# Nanobody substitutions at the surface of a DUF2325 protein

The target is a DUF2325 domain-containing protein from Marispirochaeta.

Target sequence, possibly one domain of the protein: MKIVIAGGIKSMERQYKELSRQHGAKCTLFNRNVPDLAKRIRNANAVIVFTNEVSHKMASNCSKTCKKYSICIRRLSSSSMCKLEQALTEIVSNQKSA

Starting nanobody, numbered sequentially rather than by an antibody scheme: QVQLQESGGGLVQAGDSLRLSCTTSGSTSSIIRVGWFRQAPGEEREFGASIGRYGGATYADSVKGRFTISRDNAKNTVYLQMNSLKAEDTAVYYCAAAERPILIETGGADYWGQGTQVTVSS

All structures and binding effects described here are model predictions, and experiments might show something different.

## CDR2 and the surface around target Glu85

Round 1 introduces Arg53Asn, Thr58Val and Ala98Ser into the nanobody, and the calculation favors the result over the start. In CDR2, Asn53 keeps the backbone hydrogen bond that arginine made to target Glu85, so that bond evidently needs no positive side chain. Val58 rests against target Thr89 as threonine did, with a methyl in place of the hydroxyl. Position 98, in CDR3, has no stable contact before or after. These contacts do not explain the gain, but all three substitutions are carried forward.

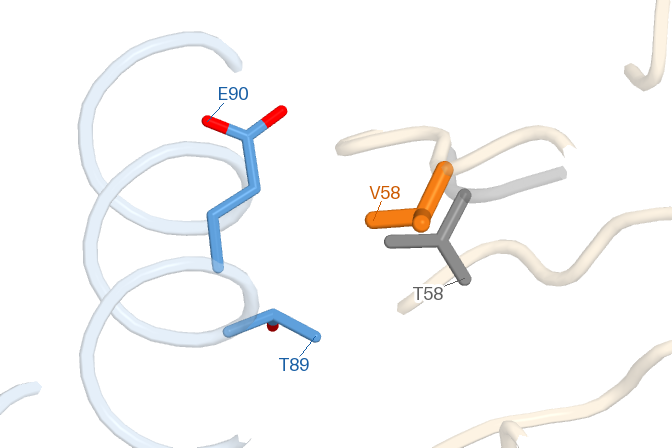
Thr58Val beside target Thr89 and Glu90, with the old side chain in gray, the new one in orange and target residues in blue. Throughout, dashed lines are the polar contacts of just the one model drawn; the discussion ignores those that don't recur across predictions.

Round 2 combines Arg33Tyr, Tyr54Phe and Gly55Ala, and is strongly disfavored relative to the best design so far. The variant cannot be placed reliably on the target, so only the old contacts offer clues. The binder's Arg33, in CDR1, hydrogen-bonds to target Thr89. Its Tyr54 lies against target Leu19, Met81 and Glu85, and both Tyr54 and Gly55 make backbone hydrogen bonds to Glu85. Losing the arginine, removing the tyrosine hydroxyl or stiffening the glycine could each be responsible.

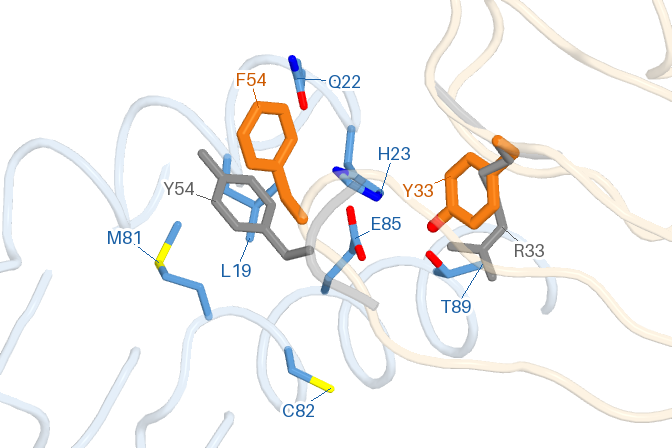
Tyr54Phe and Arg33Tyr, overlaid on the earlier pose, near target Leu19, Met81, Glu85 and Thr89.

In round 3, Gly52Asn, Gly55Val and Gly56Arg are strongly disfavored by the calculation, and the binder's position becomes uncertain. Gly52 only grazes target Glu85, while Gly55 and Gly56 bond to it through the backbone. Glycine permits tight turns and close approach, so three added side chains may distort this loop, whatever attraction arginine offers the glutamate.

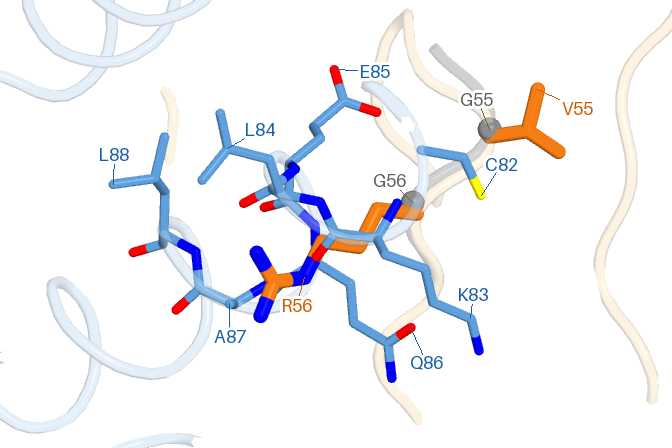
Gly56Arg and Gly55Val, superimposed on the earlier pose, beside target residues Cys82 to Leu88.

Round 4 brings Tyr54Trp, Val58Ala and Ile102Phe, which the calculation disfavors by a wide margin. No dependable binding geometry emerges. Tryptophan enlarges the ring that meets target Leu19 and Met81, and alanine shortens the side chain against target Thr89. In CDR3, phenylalanine replaces an isoleucine resting on target Val92 and Ser93. All three remain hydrophobic, which suggests that shape matters too.

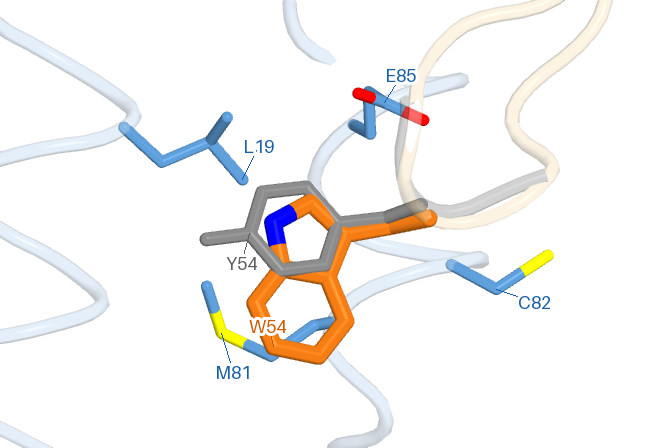
Tyr54Trp with target Leu19, Met81, Cys82 and Glu85.

With Asn53Asp, Tyr54His and Gly55Asp, round 5 is heavily disfavored and yields no trustworthy complex. All three original residues form backbone hydrogen bonds to target Glu85. Two aspartates beside that glutamate would be expected to repel it, and histidine offers target Leu19 and Met81 a smaller, more polar ring.

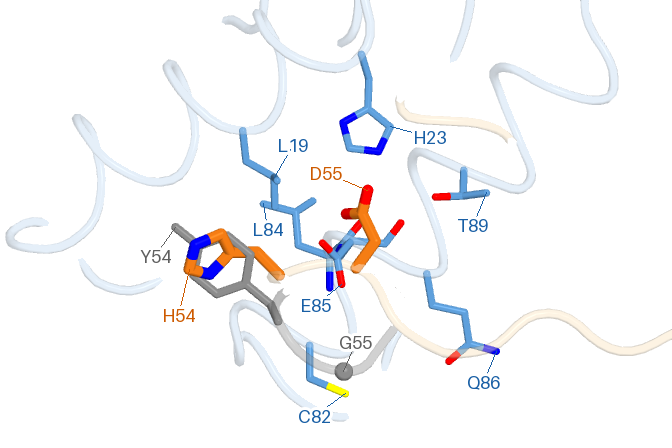
Tyr54His and Gly55Asp, laid over the earlier pose, near target Leu19, Cys82 and Glu85.

Round 6 makes Tyr54Lys, Gly55Asn and Ile104Trp. The calculation strongly disfavors them and leaves the docking unresolved. Lysine could in principle pair with target Glu85, but it lacks the flat face that tyrosine presents to target Leu19 and Met81. Asparagine may constrain the turn, while tryptophan adds bulk where CDR3's Ile104 only brushes target Ser93.

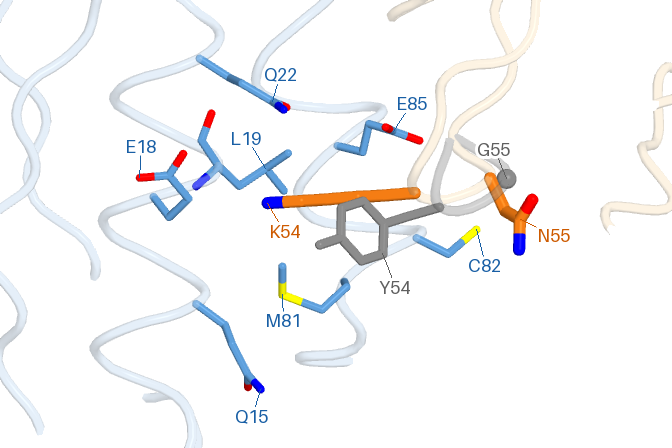
Tyr54Lys and Gly55Asn, placed on the earlier pose, with target Leu19, Gln22, Met81 and Glu85.

## CDR3, CDR2 and the target helices

Round 7 consists of Gly56Ile, Pro101Ile and Ile104Pro, and is strongly disfavored, with no reliable placement. A branched side chain at 56 may crowd the backbone bond to target Glu85. In CDR3, the proline that sits against target His23 is removed, and another appears at 104, near target Ser93. Because proline restricts the backbone, this exchange could reshape the loop.

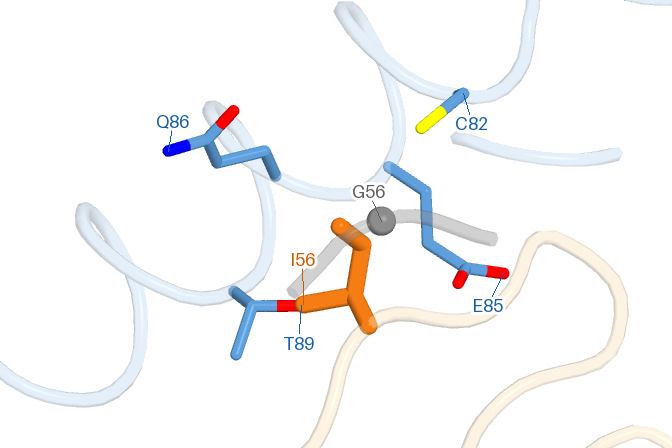
Gly56Ile among target Cys82, Glu85, Gln86 and Thr89.

Arg33Thr, Tyr54Leu and Ile102Tyr make up round 8, which the calculation sharply disfavors. The model of the complex is too uncertain to read. Threonine may be too short to reproduce arginine's hydrogen bond to target Thr89, and leucine lacks the ring that covered target Leu19 and Met81. Tyrosine at 102 brings a large, polar-tipped group to an aliphatic contact with target Val92.

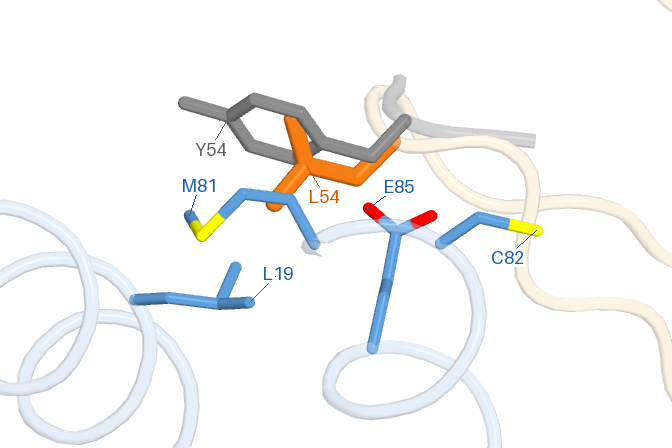
Tyr54Leu, overlaid on the earlier pose, with target Leu19, Met81, Cys82 and Glu85.

Round 9 tries Arg33Ser, Tyr54Asp and Ile102Phe at the same positions. It too is strongly disfavored and finds no settled orientation. Aspartate seems especially ill suited, replacing a ring against target Leu19 and Met81 with a negative charge next to target Glu85. However, the shorter residue near target Thr89 and the aromatic one near target Val92 may also contribute.

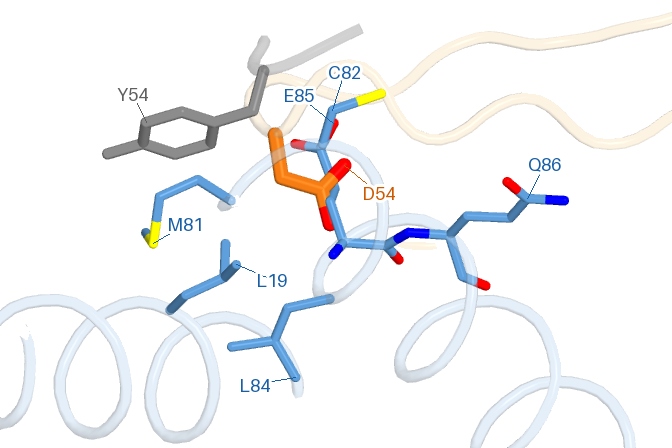
Tyr54Asp, superimposed on the earlier pose, near target Leu19, Met81 and Glu85.

In round 10 the substitutions are Gly55Ala, Pro101Arg and Ile104Arg, and the calculation disfavors them strongly, giving no credible arrangement. Long, charged side chains replace the nonpolar residues beside target His23 and Ser93, neither of which offers a negative charge. Alanine also alters the turn at target Glu85, so the loss cannot be assigned to CDR3 alone.

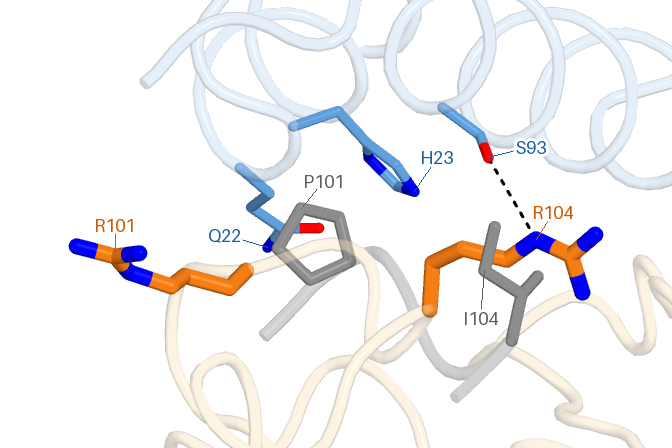
Pro101Arg and Ile104Arg with target Gln22, His23 and Ser93.

Round 11 pairs Pro101Arg with Gly55His and Ile104Val. This set is also heavily disfavored, and its position on the target is unclear. Valine is a mild change at the marginal contact with target Ser93. Suspicion therefore falls on the loss of proline against target His23, or of glycine beside target Glu85.

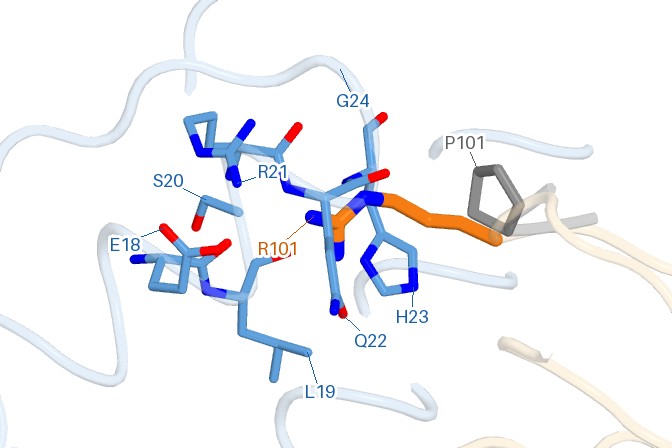
Pro101Arg, laid over the earlier pose, beside target residues Glu18 to Gly24.

Gly56Ala, Ile104Thr and Gly108Ala enter in round 12 and are favored by the calculation. Ala56 retains the backbone hydrogen bond to target Glu85 and now also nestles against Glu85 and Gln86. A methyl group plausibly fits a space too small for the arginine or isoleucine tried earlier, although no variant isolates its effect. Thr104 gives up the faint contact with target Ser93, and position 108 of CDR3 has no lasting contact in either form. The binder's Arg33 and Val58 draw back from target Thr89. This variant becomes the best design so far.

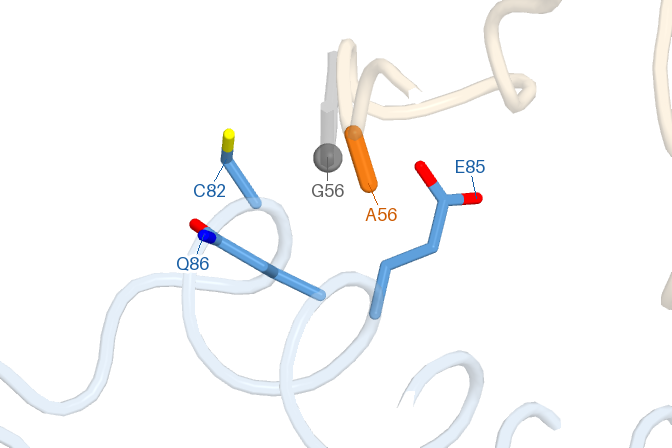
Gly56Ala against target Cys82, Glu85 and Gln86.

## CDR1 and the neighboring loop contacts

Round 13 applies Arg33Gly, Tyr54Phe and Ala56Tyr, which are strongly disfavored and leave no dependable pose. Arg33 now only skims target Thr89, so its direct contact seems a small loss, though glycine could loosen CDR1. Phenylalanine removes the hydroxyl from a residue touching target Leu19, Met81, Cys82 and Glu85. Tyrosine at 56 may overfill the space that alanine occupies beside target Gln86.

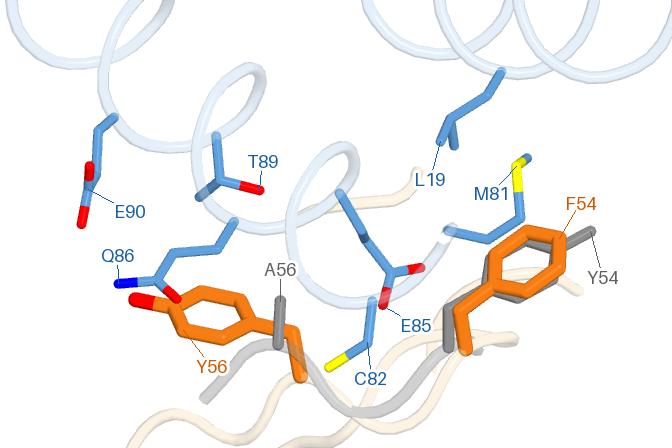
Tyr54Phe and Ala56Tyr with target Leu19, Met81, Glu85 and Gln86.

Round 14 carries Arg33Leu, Gly55Ser and Pro101Thr. The calculation strongly disfavors it, though here the new contacts can be examined. Ser55 preserves the backbone bond to target Glu85 and Thr101 still meets target His23, while Leu33 has no consistent partner. Elsewhere, the binder's Ile32 loses its contact with target Gln22, and its Ile102 loses target Val92. The substituted residues may therefore help to position their neighbors, so that keeping a local contact is not enough.

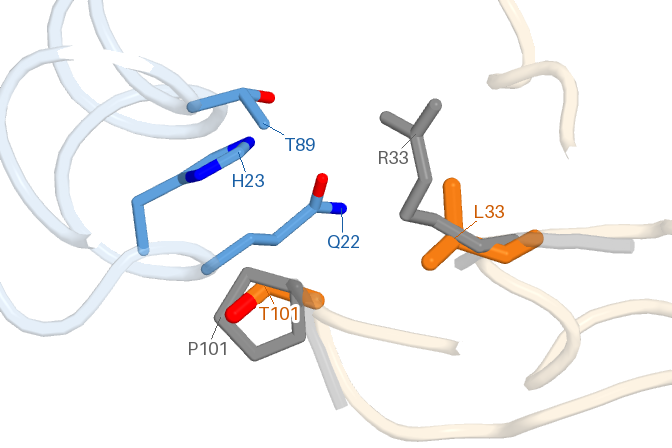
Pro101Thr and Arg33Leu near target Gln22, His23 and Thr89.

The substitutions of round 15, Ile32Leu, Gly52Ser and Tyr54Phe, are disfavored by a large margin, and the binder is not reliably located. Leucine shifts the branching of the side chain against target Gln22, serine adds bulk near target Glu85, and phenylalanine keeps the ring facing target Leu19 and Met81. The contacts do not show why such modest changes cost so much. Tyr54Phe recurs in disfavored variants, hinting at a role for the hydroxyl, but it never appears alone.

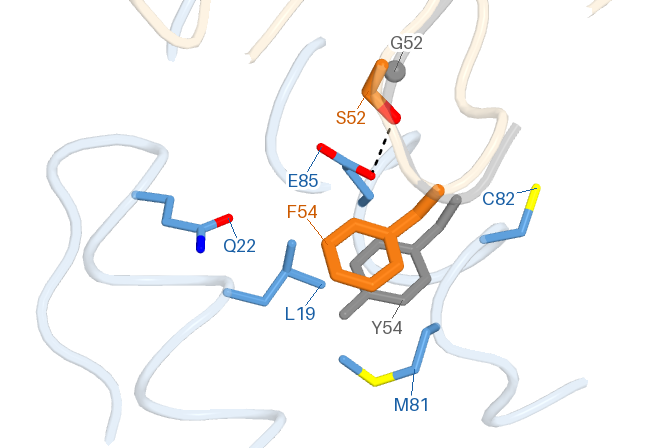
Tyr54Phe and Gly52Ser with target Leu19, Gln22, Met81 and Glu85.

Round 16 introduces Val58Thr, Arg100Gln and Ile102Leu, a combination the calculation favors. Whereas Ile102 lay against target Val92 alone, Leu102 reaches Val92, Ser93 and Lys96. Leucine branches farther from the backbone and may spread better along this helix than isoleucine or the aromatic residues tried before. Position 58 returns to threonine and still only grazes target Thr89. Gln100 removes a positive charge from CDR3 and, like the arginine, has no stable target contact. Leucine is the most visible explanation, though not a proven one, and all three pass into the best design so far.

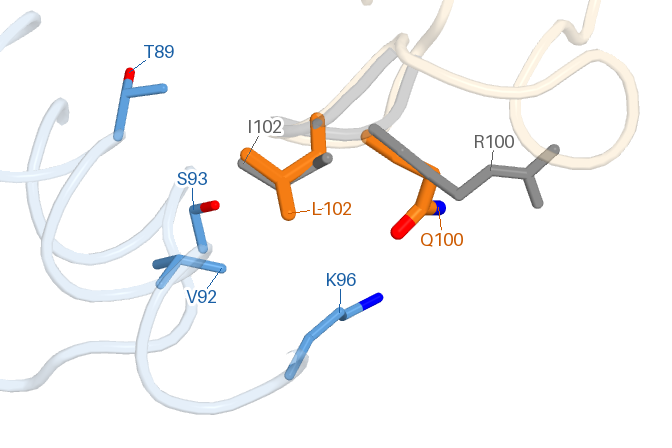
Ile102Leu and Arg100Gln with target Thr89, Val92, Ser93 and Lys96.

In round 17, Ile32Phe, Tyr54Trp and Gly55Asp are strongly disfavored by the calculation, with no convincing placement. Larger aromatic groups replace the side chains fitted against target Gln22 and against target Leu19 and Met81. Aspartate again puts a negative charge into the turn that bonds to target Glu85. Crowding and repulsion are both plausible causes.

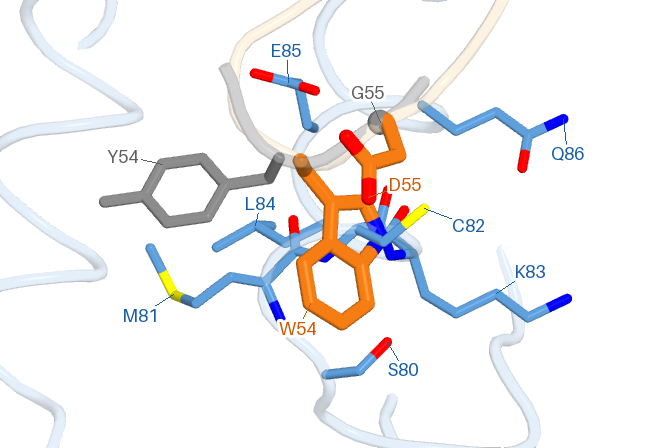
Tyr54Trp and Gly55Asp, overlaid on the earlier pose, beside target residues Ser80 to Gln86.

## The interface as a whole

The overall best design comes from round 16 and is strongly favored over the start, although its predicted interface is only moderately certain. It carries Arg53Asn, Gly56Ala, Ala98Ser, Arg100Gln, Ile102Leu, Ile104Thr and Gly108Ala, with position 58 back at its original threonine.

Its sequence is: QVQLQESGGGLVQAGDSLRLSCTTSGSTSSIIRVGWFRQAPGEEREFGASIGNYGAATYADSVKGRFTISRDNAKNTVYLQMNSLKAEDTAVYYCAASEQPLLTETGAADYWGQGTQVTVSS

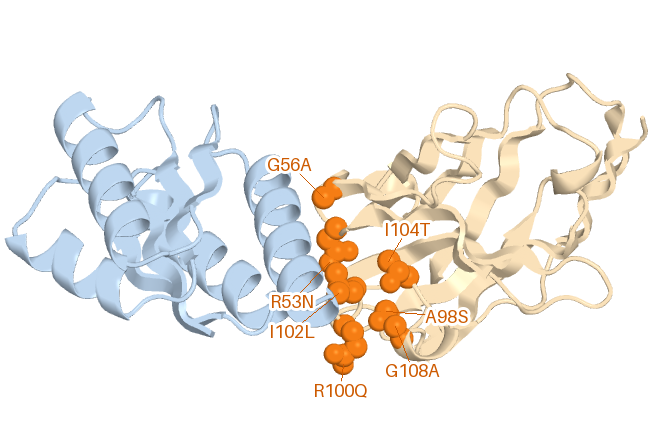
The whole final complex, with the target in pale blue, the binder in pale orange and side chains that differ from the start as orange spheres.

The predictions favor a binder whose residues 53 to 56 form backbone hydrogen bonds to target Glu85. Asparagine serves at 53, tyrosine at 54 covers target Leu19 and Met81, glycine stays at 55, and a small alanine at 56 fits against target Glu85 and Gln86. Around this core, the favored nonpolar contacts are Ile32 on target Gln22, Pro101 on target His23, and Leu102 along target Val92, Ser93 and Lys96. Close contact with target Thr89 appears less important, although every variant that replaced the binder's Arg33 was disfavored.

Because the substitutions came in groups, the cautions are inferences. The predictions argue against replacing the binder's Tyr54, Gly55 or Pro101, adding side chains at 52, placing acidic residues near target Glu85, and putting bulky groups at 56 or aromatic rings at 102. They favor an intact CDR2 turn flanked by compact side chains that follow the target's helical surface.